Biochemist: The target is a GCN5-related N-acetyltransferase from Bacillaceae.

Target sequence: MIREMKEEDLERVVEIVAANNPTLADLARCDISEGHRKETARFFVAEENRHVVGVMGYEKDRWGVQDIYWAIWLFVDPIWQRRGIATKLYGHIEEELRRLGCRKVYLDVGNESEHEAAIAFHKANGFVLEGYLRDYWSDGEDFLIFAKRLS

Starting binder sequence: MSAKEQIIFLLERLIDYFPEDDQKKLRGIVKRLKKNKETSEDFTTLFRILKEIYEEYPDDPDLQQLWELFTRYLRRYRTGF

Predicted starting complex, target first:
């Protein structure tokens, strides 16, 4: 059900992202293909009946802290949402990060009022709000950083 | 200056770098951005235009700044589910 993303999955992964937020489609293609090709990130997909229905990845800390990772690009096909797929994707990612010696995993979320479901999901998986940068993007557009300690 | 306002400022300052056909599209998009009436299609158009010019002028610090700010602004939603 959960497996590492292959190059041939890229366009289907982009379709899943676009179905959730069409604004992100082109960025997702660029970031995911580059991260995969350069091995700066690892991506995993969820399959149901041989169809890819979800994606999640992680990347090493941008500022080079060896035991810090960032979770990135979590999306589930809207038709398949609320069936535990995101939880399974994160569970797989967390196991990988523990094997890698990850001390803490971070993720960022946009404005709380616009992303309540994503925030609730991350809190349910043990993430804690550690950064709340009010009006970071513009007035009323906050930058939220969540973290989960793994060791 | 907010991230959106800085994107607008850089687009207007750098408009002459872009092909004339793109300049017309960009002016329309900037007008909508200023009024908070931009669409997801506007961001798709911006991404294509900015990626092309960024790749054409890889050493231009202003175009690099515009590209990095725009893509960082978009990335704020990449952990949506």
């Amino acid at each position: 059900m959960i497996r590492e993303m292959k190059e041939e999955d890229l366009e289907r992964v982009v379709e899943i992202v676009a179905a959730n937020n069409p604004t992100l489609a082109d960025l997702a293609r660029c970031d995911i293909s580059e991260g995969h090709r350069k091995e700066t990130a690892r991506f995993f997909v969820a399959e149901e009946n041989r169809h890819v229905v979800g994606v999640m990845g992680y990347e090493k800390d941008r500022w080079g802290v060896q035991d810090i990772y960032w979770a990135i690009w979590l999306f589930v096909d809207p038709i398949w949402q609320r069936r535990g797929i995101a939880t399974k994707l994160y569970g797989h990612i967390e196991e990988e990060l523990r094997r890698l010696g990850c001390r803490k995993v971070y993720l960022d979320v946009g404005n709380e009022s616009e992303h309540e479901a994503a925030i609730a999901f991350h809190k349910a998986n043990g993430f804690v709000l550690e950064g709340y940068l009010r009006d970071y993007w513009s007035d009323g557009e906050d930058f939220l950083i969540f973290a989960k300690r793994l060791s | 200056m907010s991230a959106k306002e800085q994107i607008i400022f850089l687009l207007e300052r750098l408009i002459d770098y872009f092909p004339e056909d793109d300049q017309k599209k960009l002016r329309g998009i900037v007008k909508r951005l200023k009024k908070n009436k931009e669409t997801s299609e506007d961001f798709t158009t911006l991404f294509r235009i900015l990626k092309e010019i960024y790749e054409e002028y890889p050493d231009d610090p202003d175009l690099q700044q515009l590209w990095e700010l725009f893509t960082r602004y978009l990335r704020r939603y990449r952990t949506g589910f």

Structural biologist: All the structures and outcomes we discuss are computed, so they are plausible predictions that no measurement has verified.

Biochemist: What happens with asparagine in place of the binder's Ser2, together with phenylalanine in place of Tyr73?

Structural biologist: This variant ranks about level with the starting design, which remains the incumbent. Near the binder's N-terminus, Asn2 keeps serine's contact with the target's Ser138 and also reaches Trp137. In the fourth helix, Phe73 still lies against Trp137 but lacks the hydroxyl that bonded to the target's Glu141. Either that bond matters little or the edits offset each other.

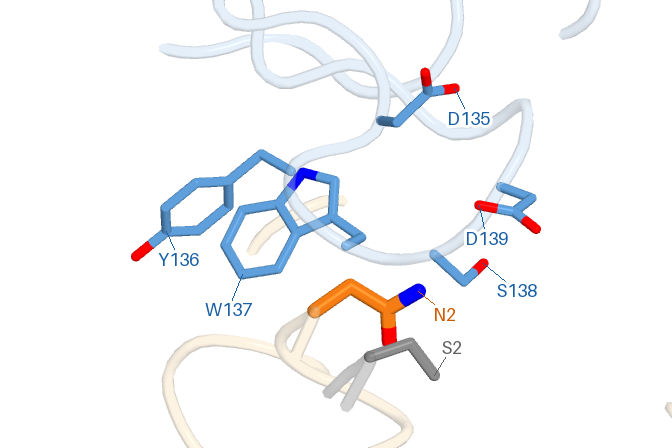
Asparagine (orange) in place of the binder's Ser2 (gray), with target residues Asp135 to Asp139 in blue. Dashes in these pictures mark polar contacts in a single prediction; the description keeps to bonds found in a majority of the models.

Biochemist: And serine in place of Arg72, in the fourth helix?

Structural biologist: The predicted effect is neutral, so the incumbent stays. Arginine rests against the target's Trp137, whereas the short serine only grazes it. That packing appears dispensable, perhaps because the binder's Ala3, Tyr73 and Arg76 also cover this tryptophan.

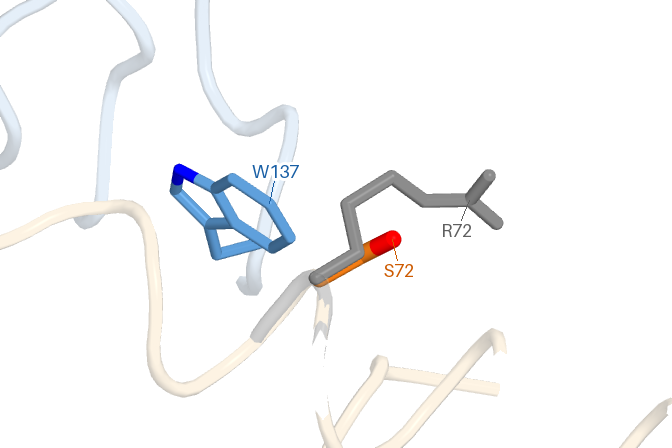
Serine in place of the binder's Arg72, beside the target's Trp137.

Biochemist: How about histidine in place of Tyr77, further along that helix?

Structural biologist: It makes no real difference and is not kept. Tyrosine lies against the target's Gly110 and His115 and hydrogen-bonds to Glu114. Histidine instead both touches and bonds to His115, while the binder's Arg72 gains a hydrogen bond to the target's Tyr136. It looks like an even exchange of polar contacts.

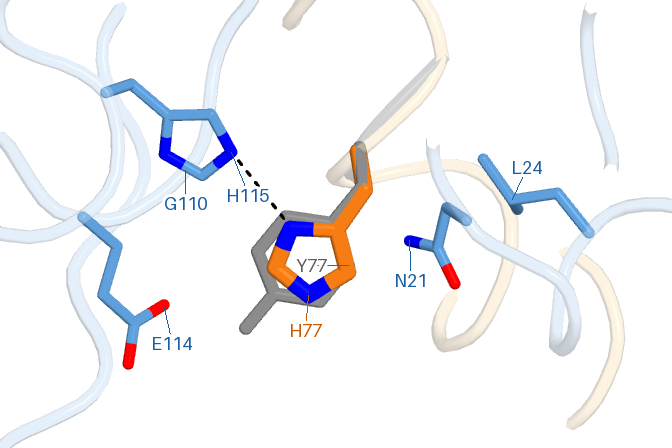
Histidine in place of the binder's Tyr77, with target residues including Gly110, Glu114 and His115.

Biochemist: What does isoleucine in place of Thr44, in the third helix, do?

Structural biologist: It ranks better and becomes the incumbent. Threonine only brushes the target's Pro22 and Asp26, while the larger, nonpolar isoleucine settles against Thr23. The binder's Ser40 also gains a hydrogen bond to Thr23, so a closer fit to this target helix may be the reason. Other contacts shift too, which blurs the explanation: the binder's Lys4 gains a backbone bond to the target's Trp137, and Arg78 switches its salt bridge from the target's Glu59 to Asp108.

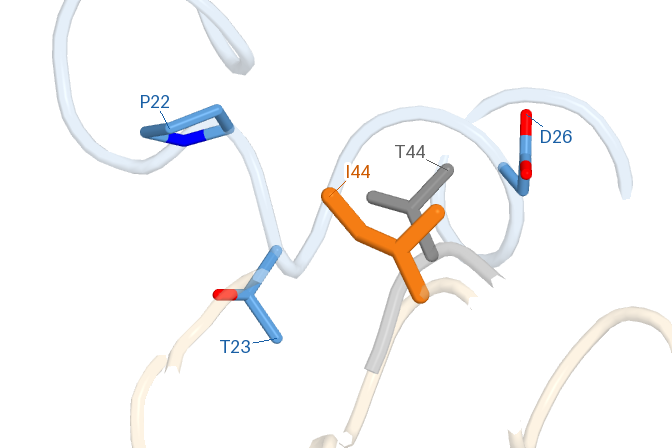
Isoleucine in place of the binder's Thr44, near the target's Pro22, Thr23 and Asp26.

Biochemist: What comes of tryptophan in place of Leu74, in the fourth helix?

Structural biologist: A large predicted loss, so leucine stays. It sits against the target's Leu27, a natural pairing of aliphatic side chains. With tryptophan, the binder cannot be placed reliably on the target. I infer that the rigid double ring is too big for this spot.

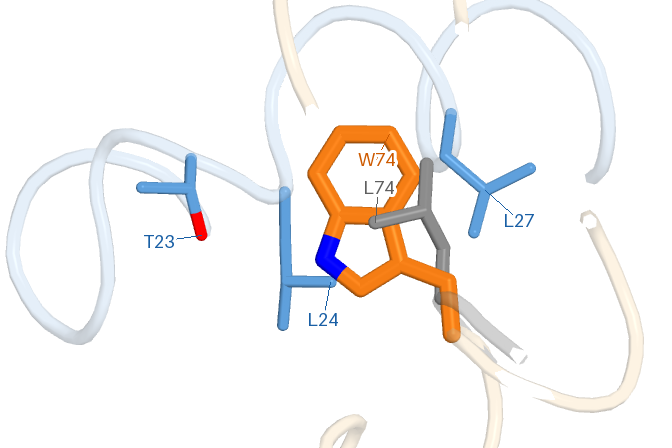
Tryptophan in place of the binder's Leu74, with the target's Thr23, Leu24 and Leu27.

Biochemist: And histidine in place of Phe47, in the third helix?

Structural biologist: That variant is far inferior by the score and is dropped. Phenylalanine spans the target's Asp26, Leu27 and Cys30, but histidine retains only Asp26. A smaller, polar ring is probably a poor cover for the hydrophobic surface of Leu27 and Cys30.

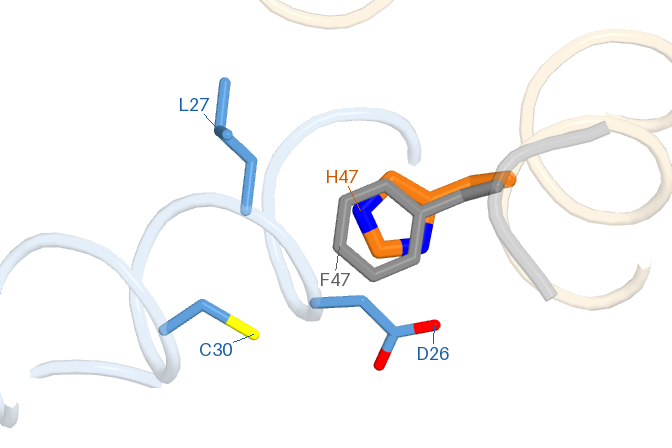
Histidine in place of the binder's Phe47, facing the target's Asp26, Leu27 and Cys30.

Biochemist: How does tryptophan in place of Phe81, the binder's C-terminal residue, fare?

Structural biologist: It ties with the incumbent, so phenylalanine remains. That ring nestles among the target's Leu74, Val76, Ala86, Ala118 and Phe121. Tryptophan holds on to Ala118 and Phe121 only, and the binder's Ile44 loses its contact with the target's Thr23. In possible compensation, the binder's Arg72 bonds to the target's Tyr136, and Arg76 packs against Glu141. This site seems to tolerate a larger aromatic without rewarding it.

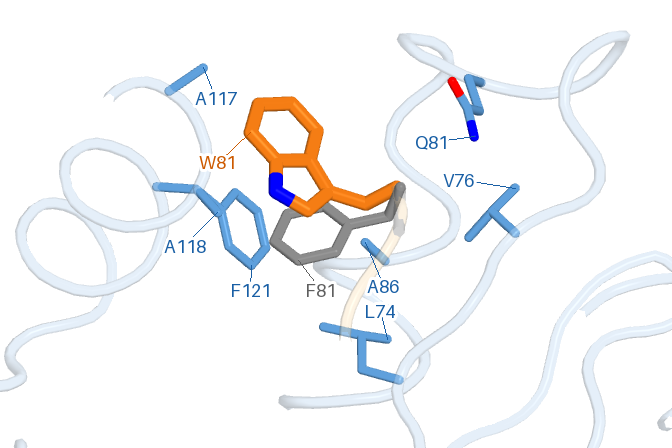
Tryptophan in place of the binder's Phe81, among target residues including Leu74, Val76, Ala118 and Phe121.

Biochemist: What about tyrosine in place of Phe47, combined with leucine in place of Arg75?

Structural biologist: The predicted effect is strongly negative, and neither edit is kept. No dependable binding arrangement emerges. Tyrosine adds a hydroxyl to the ring that covers the target's Leu27 and Cys30, while leucine, in the fourth helix, cannot make arginine's salt bridge to the target's Asp31. Either could be harmful, and this variant cannot separate them.

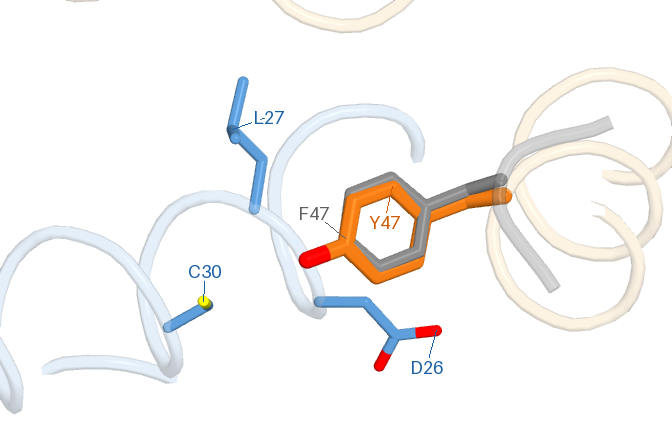
Tyrosine in place of the binder's Phe47, with the target's Asp26, Leu27 and Cys30.

Biochemist: And valine in place of Arg72?

Structural biologist: It ranks worse, so arginine stays. Both residues lie against the target's Trp137, so the contacts don't explain the result. Since serine is tolerated here, albeit in the starting design, losing the charge is an unlikely cause. Valine's branching next to the backbone may suit this helix poorly.

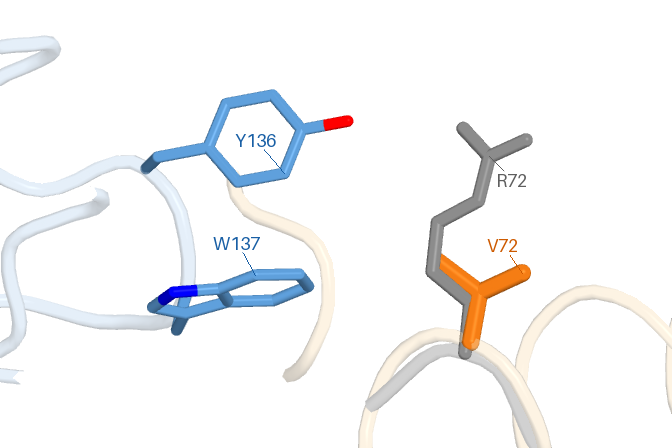
Valine in place of the binder's Arg72, near the target's Tyr136 and Trp137.

Biochemist: What follows from leucine in place of Ser40, in the third helix?

Structural biologist: This one ranks far worse and is discarded. Serine hydrogen-bonds to the target's Thr23. Leucine gives up that bond to press against Pro22 and Thr23, and the binder's Ile44 loses its own contact with Thr23. The position seems to need a small polar group, and extra bulk may hold the helices apart.

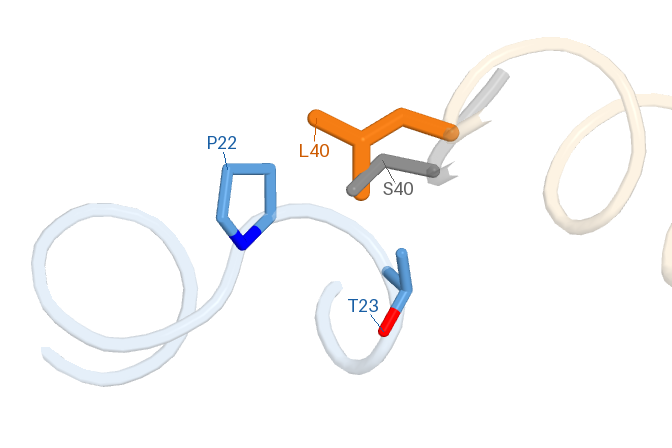
Leucine in place of the binder's Ser40, beside the target's Pro22 and Thr23.

Biochemist: How about phenylalanine in place of Thr71, in the fourth helix?

Structural biologist: The predicted loss is large, and the incumbent is unchanged. Threonine fits against the target's Leu27, but with phenylalanine the modelled complex becomes too uncertain to interpret. The binder's Phe47, Leu74 and Arg75 already surround Leu27, so there is probably no room for another ring.

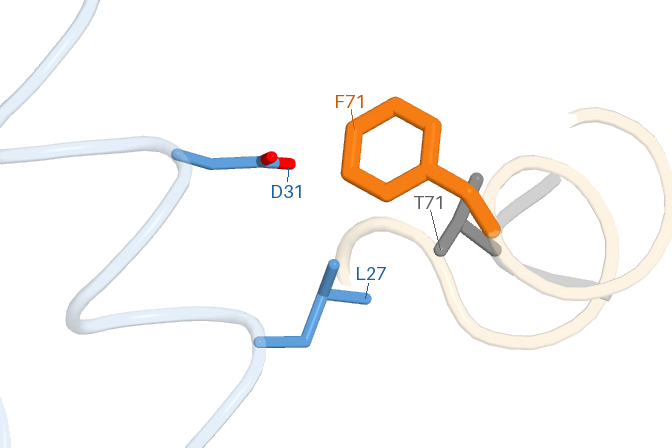
Phenylalanine in place of the binder's Thr71, overlaid on the incumbent's pose, with the target's Leu27 and Asp31.

Biochemist: And lysine in place of Arg75?

Structural biologist: It is inferior by the score, so arginine is retained. Lysine preserves both the packing against the target's Leu27 and the salt bridge to Asp31. The binder's Ile44 slips off the target's Thr23, but that also happens without penalty with tryptophan in place of Phe81. The contacts give no clear answer, though arginine's flat guanidinium group may pair better with the aspartate.

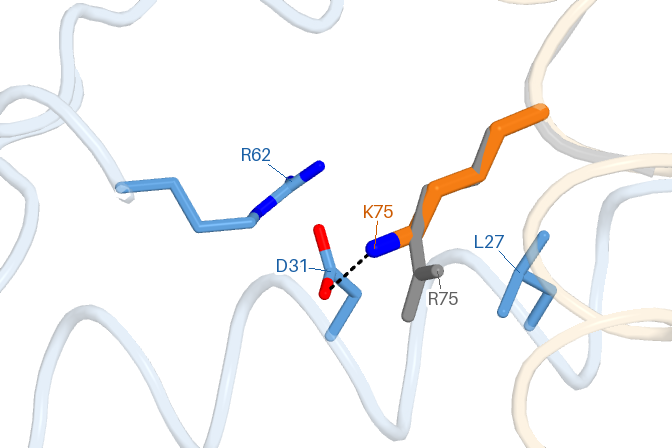
Lysine in place of the binder's Arg75, with the target's Leu27, Asp31 and Arg62.

Biochemist: What happens with valine in place of Ala3, in the first helix, plus glycine in place of Arg78, in the C-terminal loop?

Structural biologist: The pair gives a predicted gain, and both edits enter the incumbent. Alanine packs against the target's Trp137 and makes a backbone bond to Tyr136, whereas valine does both with each residue, suggesting a snugger fit to that loop. Glycine gives up arginine's packing against the target's Ile72 and Trp73 and its salt bridge to Asp108, but also removes a positive charge close to the target's Arg62. The binder's Arg75 now reaches Trp73. Better packing, less repulsion or a more flexible tail could each contribute, so neither edit can take the credit alone.

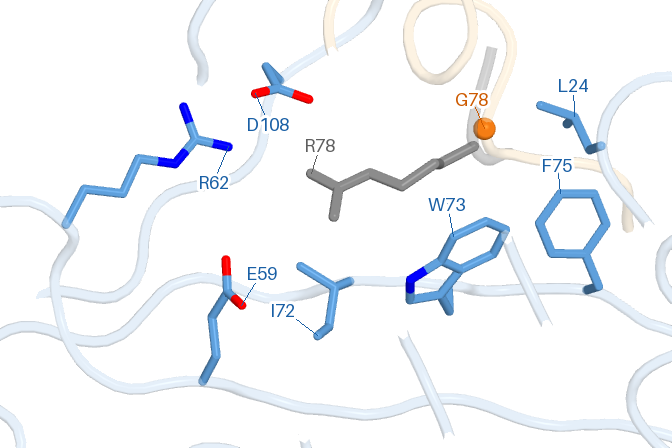
Glycine in place of the binder's Arg78, with target residues including Arg62, Ile72, Trp73 and Asp108.

Biochemist: How does serine in place of Phe81 compare?

Structural biologist: The predicted effect is negative, so phenylalanine stays. Serine hydrogen-bonds to the target's Gln81 but vacates the hydrophobic site around Val76, Ala118 and Phe121. The binder's Gly80 also loses its backbone bond to the target's Val76. Given that tryptophan is tolerated, a large nonpolar side chain appears to anchor the tail.

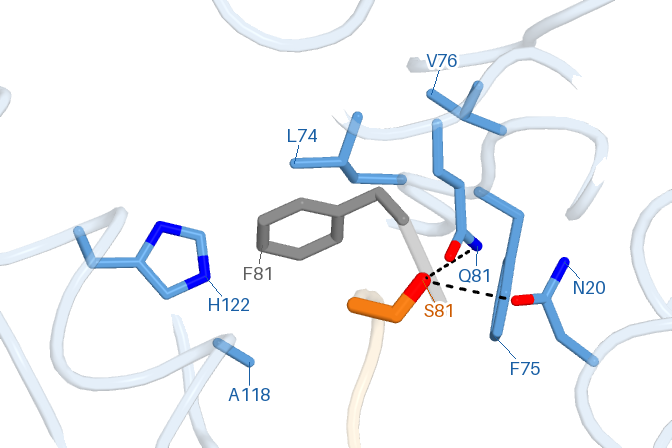
Serine in place of the binder's Phe81, with target residues including Val76, Gln81, Ala118 and His122.

Biochemist: And leucine in place of Tyr77?

Structural biologist: This variant is superior by the score and takes over as the incumbent. In the design it replaces, tyrosine only skims the target's Asn21, Leu24, Phe75 and His115. Leucine packs against Thr23 and Leu24, extending the nonpolar contact along that target helix. This probably outweighs what goes missing: the contact between the binder's Arg75 and the target's Trp73, and a backbone bond from the binder's Gly80 to the target's Leu74.

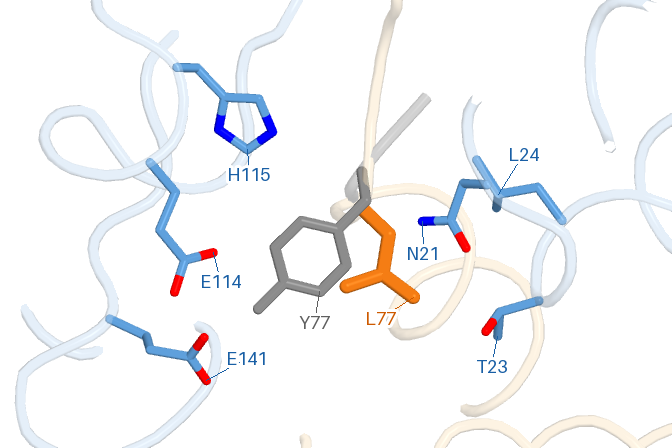
Leucine in place of the binder's Tyr77, with target residues including Asn21, Thr23, Leu24 and His115.

Biochemist: What about arginine in place of Lys4, in the first helix?

Structural biologist: The ranking is essentially unchanged, and lysine remains. Both residues touch the target's Ser138 and bond to Trp137 through the backbone, which either long, basic side chain should allow. The binder's Leu74 loses its contact with the target's Leu27, at no evident cost.

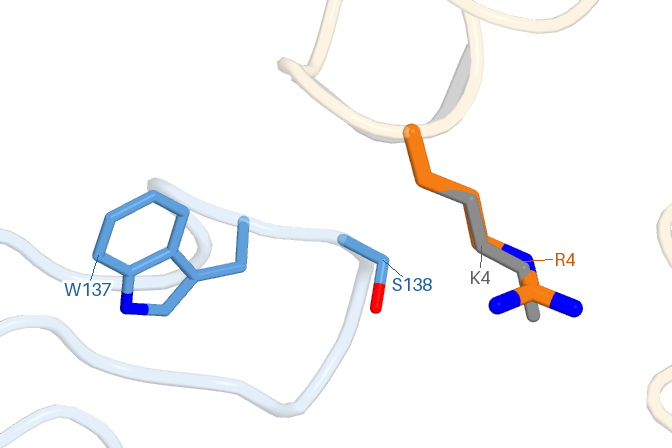
Arginine in place of the binder's Lys4, beside the target's Trp137 and Ser138.

Biochemist: And lysine in place of Arg48, in the third helix?

Structural biologist: There is neither a predicted gain nor a loss, so the incumbent stands. Arginine has no consistent contact with the target, and lysine merely brushes Asp26. The binder's Ser2 and Arg72 lose contacts with the target's Trp137, apparently harmlessly. Position 48 seems peripheral enough to accept either positive side chain.

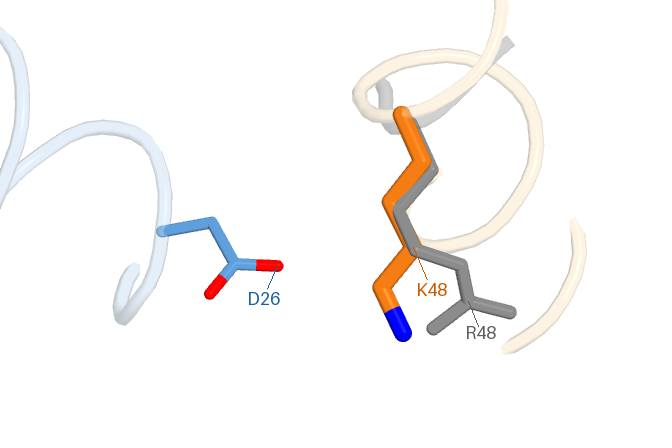
Lysine in place of the binder's Arg48, near the target's Asp26.

Biochemist: What of proline in place of Leu74, along with serine in place of Gly80?

Structural biologist: Together they rank far worse and are dropped, with no trustworthy placement of the binder. Proline lacks a backbone amide hydrogen and could disrupt the fourth helix where leucine meets the target's Leu27. Serine could restrict the tail where glycine makes its backbone bond to the target's Val76. I suspect the proline, but neither edit appears alone.

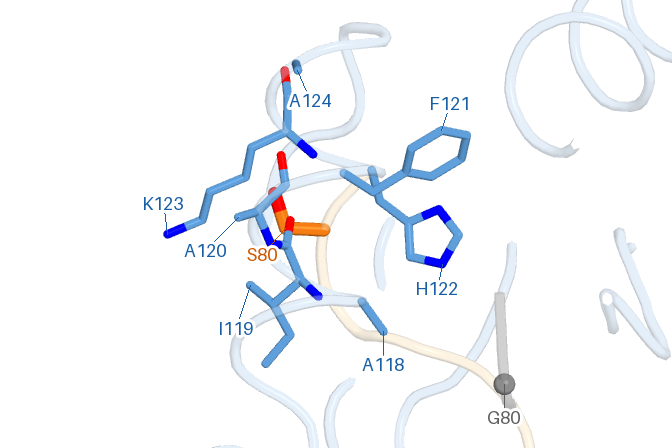
Serine in place of the binder's Gly80, overlaid on the incumbent's pose, with target residues Ala118 to Ala124.

Biochemist: Which design comes out best overall?

Structural biologist: The one with valine in place of Ala3, isoleucine in place of Thr44, leucine in place of Tyr77 and glycine in place of Arg78. It ranks far better than the start, and its interface is predicted with confidence.

Final binder sequence: MSVKEQIIFLLERLIDYFPEDDQKKLRGIVKRLKKNKETSEDFITLFRILKEIYEEYPDDPDLQQLWELFTRYLRRLGTGF

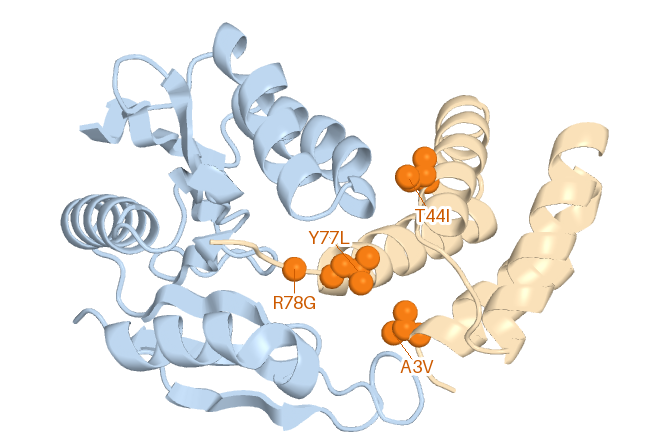
The whole final complex, with the target in pale blue, the binder in pale orange and side chains that differ from the start as orange spheres.

Biochemist: So what does this target want from a binder?

Structural biologist: Above all, the predictions favor a close fit along the target helix from Thr23 to Asp31. On the binder, that means a small hydrogen-bonding serine at 40, aliphatic side chains at 44, 74 and 77, phenylalanine at 47 and a compact residue at 71. Arginine is preferred to lysine at 75, opposite the target's Asp31.

They also favor an aromatic residue at 81, against the target's Ala118 and Phe121, and valine at 3 together with glycine at 78. The binder's N-terminal backbone and Tyr73 engage the target's loop around Trp137, with Arg76 pairing with Glu141. Binder positions 4 and 48 accept either lysine or arginine.

The predictions argue against bulky replacements at 40, 71 and 74, histidine at 47, valine at 72 and serine at 81. Tyrosine at 47 with leucine at 75, and proline at 74 with serine at 80, are combinations to avoid. Hydrophobic surface seems to help where it fills a gap, and to hurt where the fit is already tight.